Shaping an antibody interface against a HigA family antidote protein

A tryptophan, with its broad aromatic ring, marks the binding site on this target, an addiction module antidote protein of the HigA family from Pseudomonadota. The site combines hydrophobic and acidic side chains on helices with a glycine-rich loop.

Target sequence: MTRISNPPHPGETLREDVLPALGLTVTEAAAQLGVTRAALSRVLNGRAAISPEMALRIEGWLGIENGGRADLWLAEQLAYDLAQARAKGMPKVIRARA

Starting antibody Fv: VH: EVQLVESGGGLVQPGRSLRLSCAASGFTSRFSISNWVRQAPGKGLEWVSGIYPVGSYTSYADSVQGRFTISRDNGKNSLYLQMNSLRAEDTALYFCAKLIFVARNGISTWVWGQGTMVTVSS VL: QSELTQPRSVSGSPGQSVTISCTGSSSNIGGGYGVHWYQQHPGKAPKLLISGDNKRPSGVPDRFSGSKSGNTASLTISGLQAEDEADYYCQSFVYSTSSWVFGTGTDVTVL

Predicted structure:
């Protein structure tokens, strides 16, 4: 079984796992990523999505071989967003007809 | 200090299945690239499979693609390898290995277990 | 390419330097990703010696050094000691599959 049933926001992974592993403060990480502290803080606290630009910054920052692949960070964001949307209930739509 | 302990090896007949486990202690980060690496008796190291900490991405060596499945359980701090349709050439010592960011200066560290032996023989 | 090429064996006298080559391609070593080196004594798990081409983890003696140029990485052991007798493997990332590949291994003998 490989599916994660309640995916965390990828900002949590950055906050809880990546920054401590690197030994960096939020201010230091923001400087290295080339963003404002406020912008990074919003992502870390789940208040902003990881954008494609942020994902590319993470890729250059960590390196692809160290878990920095931008497409994987975006996939984690997608999984979170879809799980949140499903928790609000499925929208009512009509099955497509030809 | 991170320690990895593999289990689940044994003697099985060709075509059968085994499930290997790797328990990690001393460090419980979700941000690690977790791997299985095997070494046939008297031979070199062969990477078998890996799982990324983000996006649930998995990869496999061509020799095991379609037969082996890597998975993890972060709540139990455990890594698994489901090995189906085993062949004699799968006989090897199977190591769990994790790539971990540990050093402040950005040096990645690889931690290895001691291995669990899998023997596939009729 | 499923393996990186290393010499089968290398030998030296105590105090001498030996160098182990690891040759791959632009799809692995030449792709700009860090090459790792491992030491393995008989019956033991591999131990990381060099990370990211040339960085020594804590506890690894400074007589071990690494370098990389083009599609070839190198491990040098200067001041060879008896305990350096072991097998040595390189490892590289493969971008296209996000996977790893090991070298064929080198048996270092101390004469």
């Amino acid at each position: 079984m490989t599916r994660i049933s309640n995916p965390p926001h990828p900002g949590e992974t950055l906050r809880e796992d990546v920054l401590p592993a690197l030994g960096l403060t939020v201010t230091e990480a923001a400087a290295q990523l080339g963003v404002t502290r406020a912008a990074l803080s919003r992502v870390l606290n789940g208040r902003a999505a990881i954008s494609p630009e942020m994902a590319l910054r993470i890729e250059g920052w960590l390196g692809i071989e160290n878990g920095g692949r931008a497409d994987l960070w975006l996939a984690e964001q997608l999984a979170y967003d879809l799980a949140q949307a499903r928790a609000k209930g499925m929208p009512k739509v009509i099955r497509a007809r030809a | 200090e991170v320690q990895l302990v593999e289990s689940g090896g044994g003697l099985v007949q060709p075509g059968r299945s085994l499930r290997l486990s790797c328990a990690a202690s001393g460090f419980t980060s979700r941000f690690s690239i977790s791997n299985w690496v095997r070494q046939a008796p008297g031979k070199g190291l062969e990477w078998v499979s890996g799982i990324y900490p983000v996006g649930s991405y998995t990869s496999y060596a061509d020799s095991v693609q379609g037969r082996f499945t890597i998975s993890r359980d972060n709540g139990k701090n455990s890594l698994y390898l489901q090995m189906n349709s085993l062949r004699a050439e799968d006989t090897a010592l199977y190591f769990c290995a994790k790539l971990i960011f540990v050093a402040r200066n950005g040096i990645s560290t690889w931690v290895w277990g001691q291995g669990t032996m899998v023997t596939v023989s009729s | 390419q499923s393996e990186l090429t290393q010499p089968r064996s290398v030998s030296g006298s105590p105090g001498q330097s030996v160098t182990i080559s690891c040759t791959g391609s632009s799809s692995n070593i030449g792709g700009g990703y860090g090459v790792h080196w491992y030491q393995q004594h008989p019956g033991k798990a591999p131990k990381l010696l060099i990370s990211g081409d040339n960085k020594r983890p804590s506890g690894v003696p400074d007589r071990f050094s690494g370098s990389k140029s083009g599609n070839t990485a190198s491990l040098t052991i200067s001041g060879l000691q008896a305990e350096d007798e072991a097998d040595y493997y390189c490892q590289s990332f493969v971008y296209s599959t996000s996977s790893w590949v090991f070298g064929t291994g080198t048996d270092v003998t101390v004469l």

Every structure and outcome here is computed, so the verdicts describe predicted interface quality with no experiment behind them. Numbering runs sequentially along each chain, and antibody residues are labelled heavy or light.

In the starting model, heavy Phe31 of CDR-H1 rests against that tryptophan, target Trp73, and against target Val18 and Leu62. Heavy Arg30 forms a salt bridge with target Asp17. CDR-H2 covers target Leu72, CDR-H3 reaches target Leu22 and Asn66, and the light chain meets the target loop at Ile64, Glu65 and Arg69.

1. Heavy Tyr57Ile + heavy Phe101Tyr + light Tyr33Glu gives a poorer predicted binder than the start, which remains the running best. Originally, heavy Tyr57 touches target Leu72, heavy Phe101 lies against target Leu22, Leu62 and Asn66, and light Tyr33 covers target Ile64 and Glu65. The candidate cannot be placed reliably on the target. A glutamate near target Glu65 may be repelled, but the three effects cannot be separated.

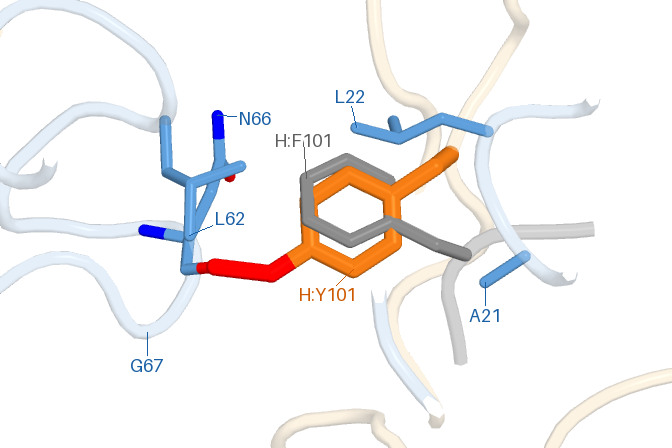
Heavy Phe101Tyr is shown near target Leu22, Leu62 and Asn66, with the old side chain gray, the new one orange and target residues blue. The close-ups each come from a single predicted structure, whose polar contacts are dashed; the text counts only contacts that most of the models share.

2. Heavy Tyr57Met leaves predicted binding about the same. The flexible methionine in CDR-H2 keeps the tyrosine's contact with target Leu72 and also reaches target Arg69. This suggests that an aromatic ring is not essential here, although the extra contact brings no clear benefit. The running best keeps tyrosine.

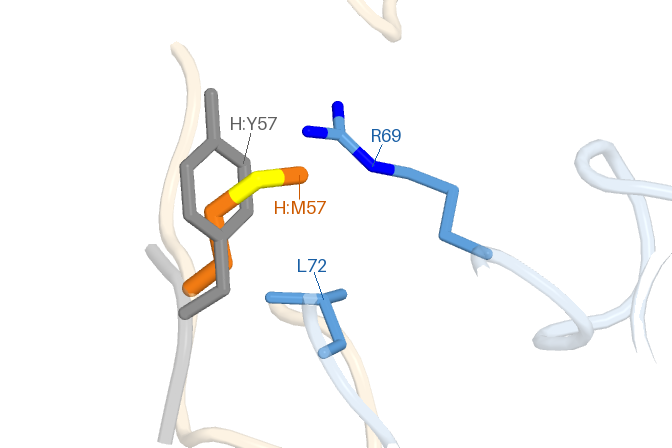
Heavy Tyr57Met appears beside target Arg69 and Leu72.

3. With heavy Phe101Leu + heavy Ser108Asn + light Gly34Gln, the candidate is a better predicted binder and becomes the running best. The smaller heavy Leu101 keeps target Leu22 but gives up Leu62 and Asn66. Heavy Asn108 hydrogen-bonds to target Asn66, as the serine does, and light Gln34 only grazes the target loop. Elsewhere, heavy Pro53 gains contact with target Gly67, and heavy Ala103 forms a backbone-to-backbone hydrogen bond with target Ala21. CDR-H3 may be settling more comfortably, though no single substitution can take the credit.

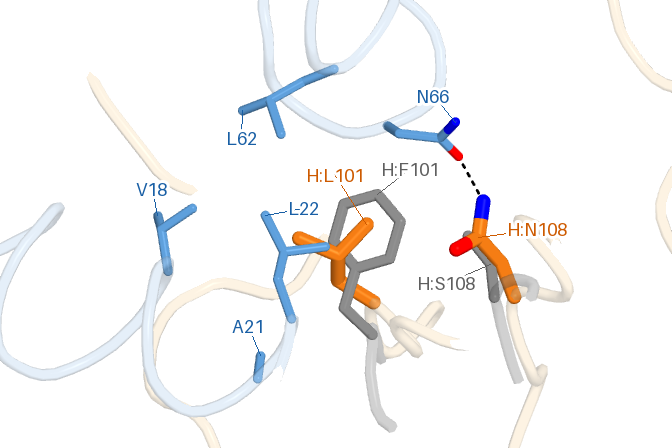
Heavy Phe101Leu + heavy Ser108Asn is drawn with target Val18, Ala21, Leu22, Leu62 and Asn66.

4. Heavy Val54Ile makes an equally good predicted binder, more or less. Valine in CDR-H2 already sits against target Leu72 and Trp73, and isoleucine's extra carbon extends the contact to target Thr13 and Glu76. Meanwhile heavy Pro53 loses its contact with target Gly67, so gains and losses may cancel. Valine stays.

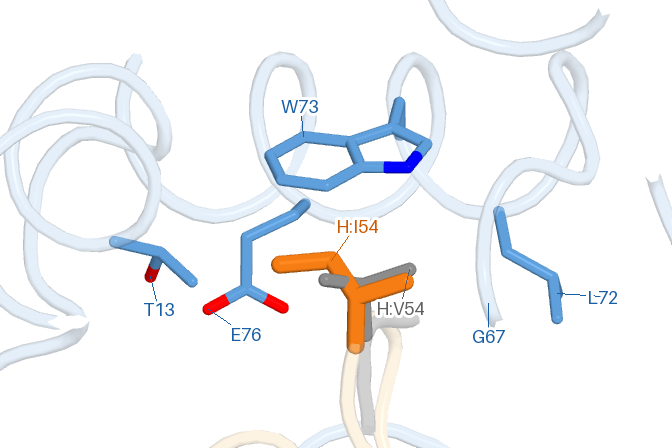
Heavy Val54Ile is shown among target Thr13, Gly67, Leu72, Trp73 and Glu76.

5. Heavy Leu99Lys yields a better predicted binder and is carried forward. Leucine at this CDR-H3 position scarcely reaches target Glu65 and Asn66, whereas lysine hydrogen-bonds to Asn66. A long side chain ending in a positively charged donor probably suits this polar, acidic stretch better than a branched hydrocarbon, which has no way to hydrogen-bond.

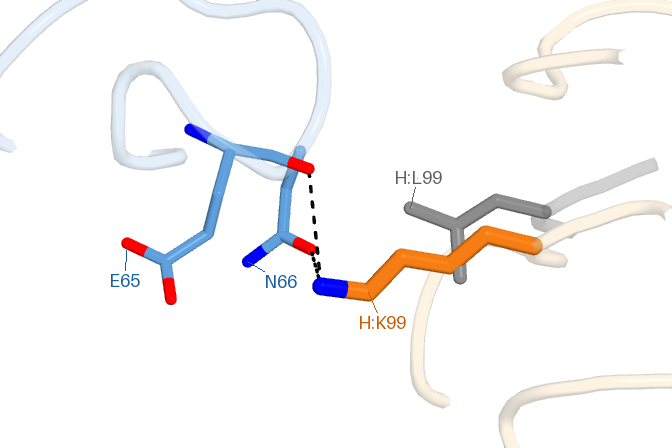
Heavy Leu99Lys appears next to target Glu65 and Asn66.

6. Combining heavy Gly55Ala + heavy Arg104Gly + light Gln34Gly produces a better predicted binder, and all three enter the running best. Heavy Ala55 keeps the glycine's backbone hydrogen bond to target Glu76 and adds packing against target Leu72. Going in, heavy Arg104 touches target Leu24, while light Gln34 meets target Glu65 through packing and a backbone hydrogen bond. Neither replacement glycine holds a steady contact. The added methyl group or greater loop freedom could account for the gain, but neither is tested alone.

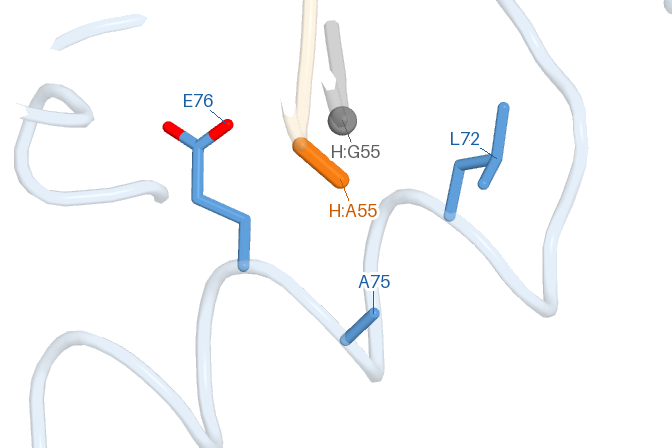
Heavy Gly55Ala is drawn with target Leu72, Ala75 and Glu76.

7. Heavy Arg30Gly + heavy Ile33Glu + heavy Val102Gly is a far poorer predicted binder and is set aside. Removing heavy Arg30 costs the salt bridge with target Asp17 and a hydrogen bond to the backbone of target Glu16. Heavy Ile33 lies against target Glu65 and Asn66, but glutamate only brushes Glu65, perhaps because like charges repel. Heavy position 102 has little contact either way. Some contacts form elsewhere, while heavy Leu101 loses target Val18 and light Phe93 loses target Ile64. The CDR-H1 changes are plausible causes, though neither is isolated.

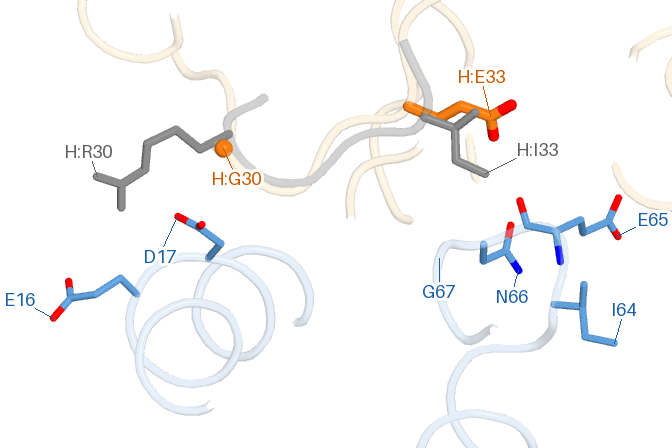
Heavy Ile33Glu + heavy Arg30Gly is shown with target Glu16, Asp17, Glu65 and Asn66.

8. After heavy Thr28Leu, predicted binding is essentially unchanged. The CDR-H1 threonine touches target Ala21, while leucine finds no lasting partner. Heavy Asn108, whose hydrogen bond to target Asn66 has lapsed in the running best, regains it here. Either the threonine's contact matters little or the two changes offset each other. Threonine is retained.

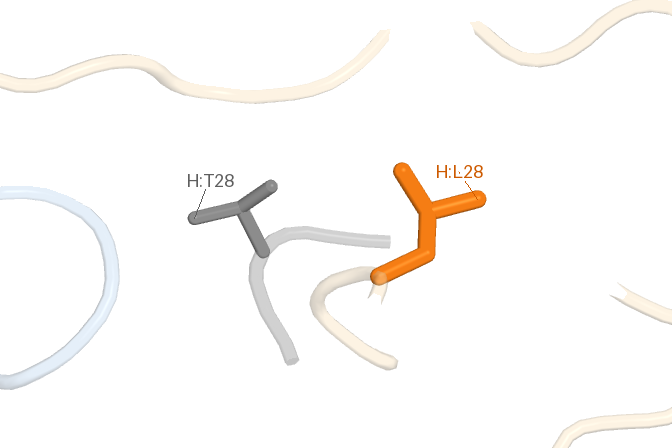
Heavy Thr28Leu is shown with the old binder laid onto the new pose and no target residue near enough to draw.

9. The candidate bearing heavy Phe27Ser + heavy Phe31Leu + heavy Ile33Leu is a much poorer predicted binder and is dropped. In the running best, heavy Phe27 touches target Pro20, heavy Phe31 nestles among target Thr13, Val18, Leu62, Gly67 and Trp73, and heavy Ile33 meets target Glu65 and Asn66. No dependable arrangement of the new complex emerges. Losing two aromatic rings probably strips hydrophobic packing from CDR-H1, but this candidate alone cannot show which substitution matters most.

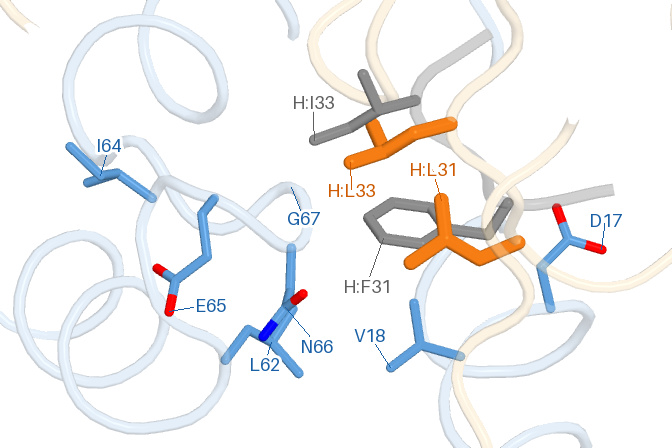
Heavy Phe31Leu + heavy Ile33Leu is laid onto the earlier design's pose, near target Val18, Leu62, Glu65 and Asn66.

10. Heavy Phe31Leu on its own also makes a far poorer predicted binder, so phenylalanine stays. The ring spans target Thr13, Val18, Leu62, Gly67 and Trp73, and with leucine the antibody's placement becomes uncertain. Leucine is hydrophobic too, which suggests that this pocket needs the size and flat shape of the ring. This substitution could be enough to explain candidate 9, without showing that the other two are harmless.

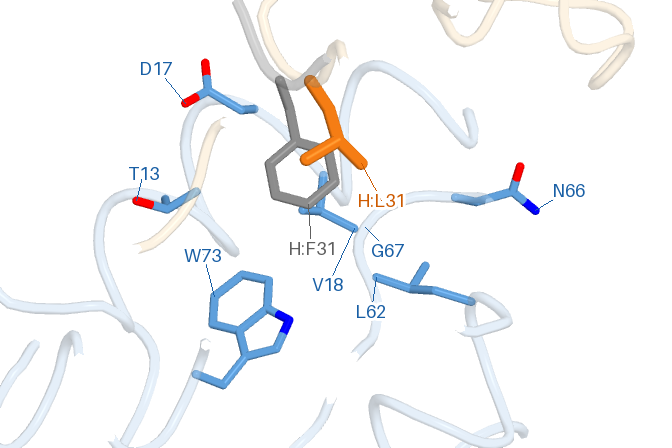
Heavy Phe31Leu appears among target Thr13, Val18, Leu62, Gly67 and Trp73.

11. Heavy Asn108Arg results in a poorer predicted binder and is not kept. The CDR-H3 asparagine has no stable target contact in the running best, whereas arginine leans on target Asn66. The contacts therefore do not explain the decline, although a bulky, charged side chain may be hard to accommodate here.

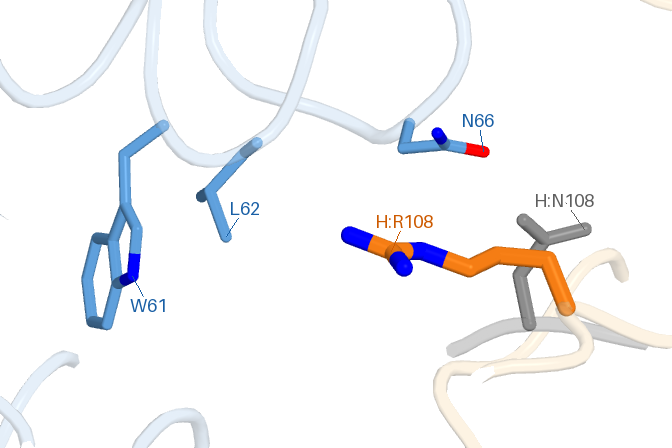
Heavy Asn108Arg is drawn beside target Trp61, Leu62 and Asn66.

12. With heavy Tyr52Leu, the antibody is a far poorer predicted binder. This CDR-H2 tyrosine hydrogen-bonds to the target backbone at Ile64, Gly68 and Arg69 while lying against target Gly67, Arg69 and Leu72. Leucine merely skims Leu72, and among other shifts, heavy Ile33 and light Tyr33 both lose target Glu65. Glycine-rich loops leave their backbone accessible, which probably favors a ring tipped with a hydroxyl. The running best keeps tyrosine.

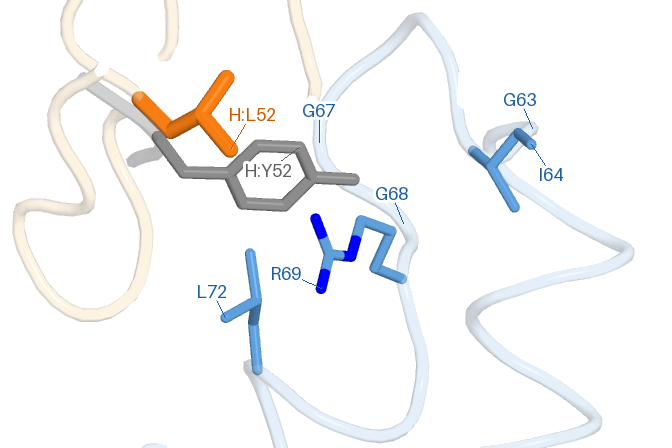
Heavy Tyr52Leu is shown with target Ile64, Gly67, Gly68, Arg69 and Leu72.

13. Heavy Ala55Arg turns the running best into a much poorer predicted binder and is discarded. Alanine's packing against target Leu72 and its backbone hydrogen bond to target Glu76 give way to a contact with target Ala75. The antibody shifts on the target, and heavy Ile33, Pro53 and Leu101 lose target Glu65, Gly67 and Val18, respectively. Arginine seems too large for this spot, even with an acidic partner nearby.

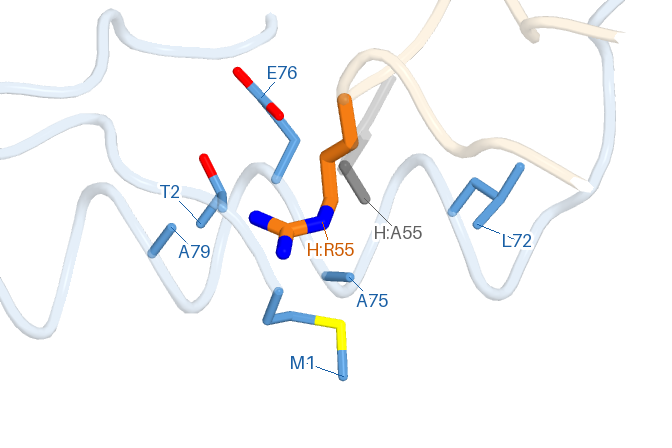
Heavy Ala55Arg appears with target Met1, Leu72, Ala75 and Glu76.

14. Heavy Pro53Arg + heavy Leu101Trp + heavy Ile107Tyr is a poorer predicted binder, leaving the running best unchanged. Heavy Arg53 trades proline's contact with target Gly67 for a salt bridge with target Asp17. Heavy Trp101 keeps target Leu22, loses Val18 and adds Ala21, Leu62 and Asn66, while heavy position 107 has no steady contact before or after. Other contacts form, but heavy Phe31 loses target Thr13, heavy Ile33 loses target Glu65, and heavy Tyr52 loses its bond to the target Ile64 backbone. Together, the larger side chains may unsettle contacts worth more than those they add.

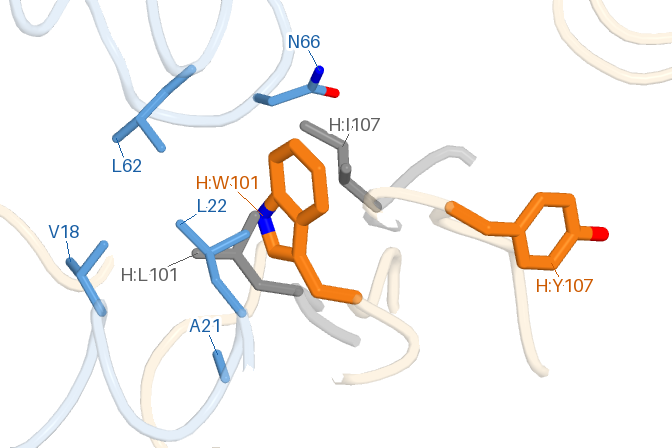
Heavy Leu101Trp + heavy Ile107Tyr is drawn near target Val18, Ala21, Leu22, Leu62 and Asn66.

15. From heavy Phe31Arg + heavy Ala103Trp + heavy Asn108Tyr comes a far poorer predicted binder, which is also set aside. Beforehand, heavy Phe31 fills the pocket by target Trp73, heavy Ala103 pairs its backbone with that of target Ala21, and heavy Asn108 lacks a steady partner. The new complex is too uncertain for contacts to be assigned. Putting a charge in the hydrophobic pocket is a likely cause, consistent with candidate 10, but the two added rings may contribute.

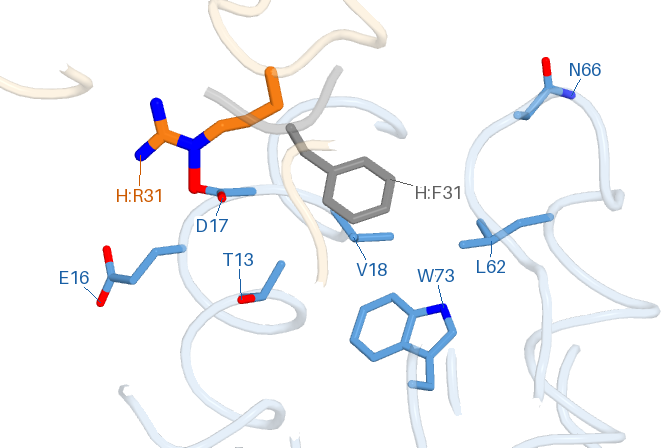
Heavy Phe31Arg is shown among target Thr13, Asp17, Val18, Leu62 and Trp73.

16. Heavy Asn108Ser gives a better predicted binder and becomes the running best. Serine, the starting residue here, hydrogen-bonds to target Asn66, which asparagine does only in some models. Its short side chain may hold the bond more consistently. The result also shows that a substitution accepted within a group, as asparagine is in candidate 3, need not be helpful itself.

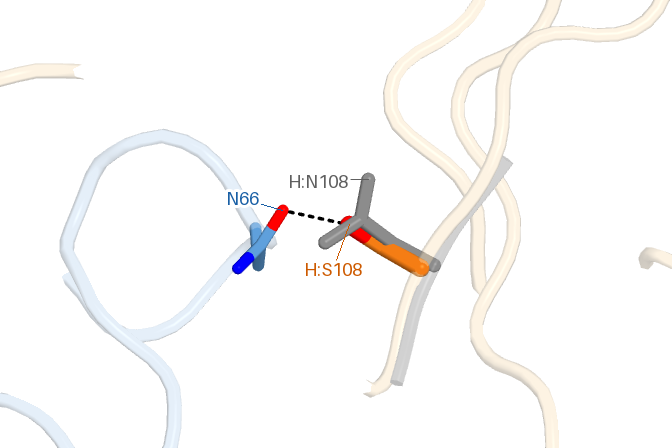
Heavy Asn108Ser appears beside target Asn66.

Candidate 16 is the overall best, a far better predicted binder than the start, with a confidently modelled interface. Its net substitutions are heavy Gly55Ala + heavy Leu99Lys + heavy Phe101Leu + heavy Arg104Gly, and its light chain matches the starting one.

Final antibody Fv: VH: EVQLVESGGGLVQPGRSLRLSCAASGFTSRFSISNWVRQAPGKGLEWVSGIYPVASYTSYADSVQGRFTISRDNGKNSLYLQMNSLRAEDTALYFCAKKILVAGNGISTWVWGQGTMVTVSS VL: QSELTQPRSVSGSPGQSVTISCTGSSSNIGGGYGVHWYQQHPGKAPKLLISGDNKRPSGVPDRFSGSKSGNTASLTISGLQAEDEADYYCQSFVYSTSSWVFGTGTDVTVL

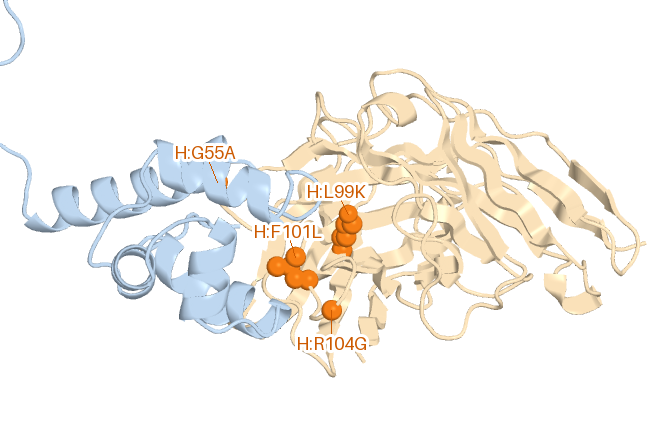
The whole final complex shows the target in pale blue and the antibody in pale orange, with side chains that differ from the start as orange spheres.

Against this target, the predictions favor two aromatic anchors: heavy Phe31 in the pocket lined by target Val18, Leu62 and Trp73, and heavy Tyr52 along the loop backbone. Leucine replaces neither. At target Asn66 they favor hydrogen bonds from a long lysine at heavy 99, which also reaches the backbone of target Glu65, and from a short serine at heavy 108.

Less certainly, because the evidence comes from grouped substitutions, they favor arginine at heavy 30 facing target Asp17, isoleucine at heavy 33, alanine at heavy 55, leucine at heavy 101 and glycine at heavy 104. Light Tyr33, Phe93, Tyr95 and Trp100 form an aromatic surface over target Ile64 and Glu65, though none is tested alone. Heavy positions 28, 54 and 57 tolerate the hydrophobic replacements tried, without benefit.

The predictions argue against shrinking either anchor, against arginine at heavy 55 or 108, and tentatively against acidic side chains facing target Glu65. They favor side chains that fit while leaving the anchoring contacts intact over those that simply touch more of the target.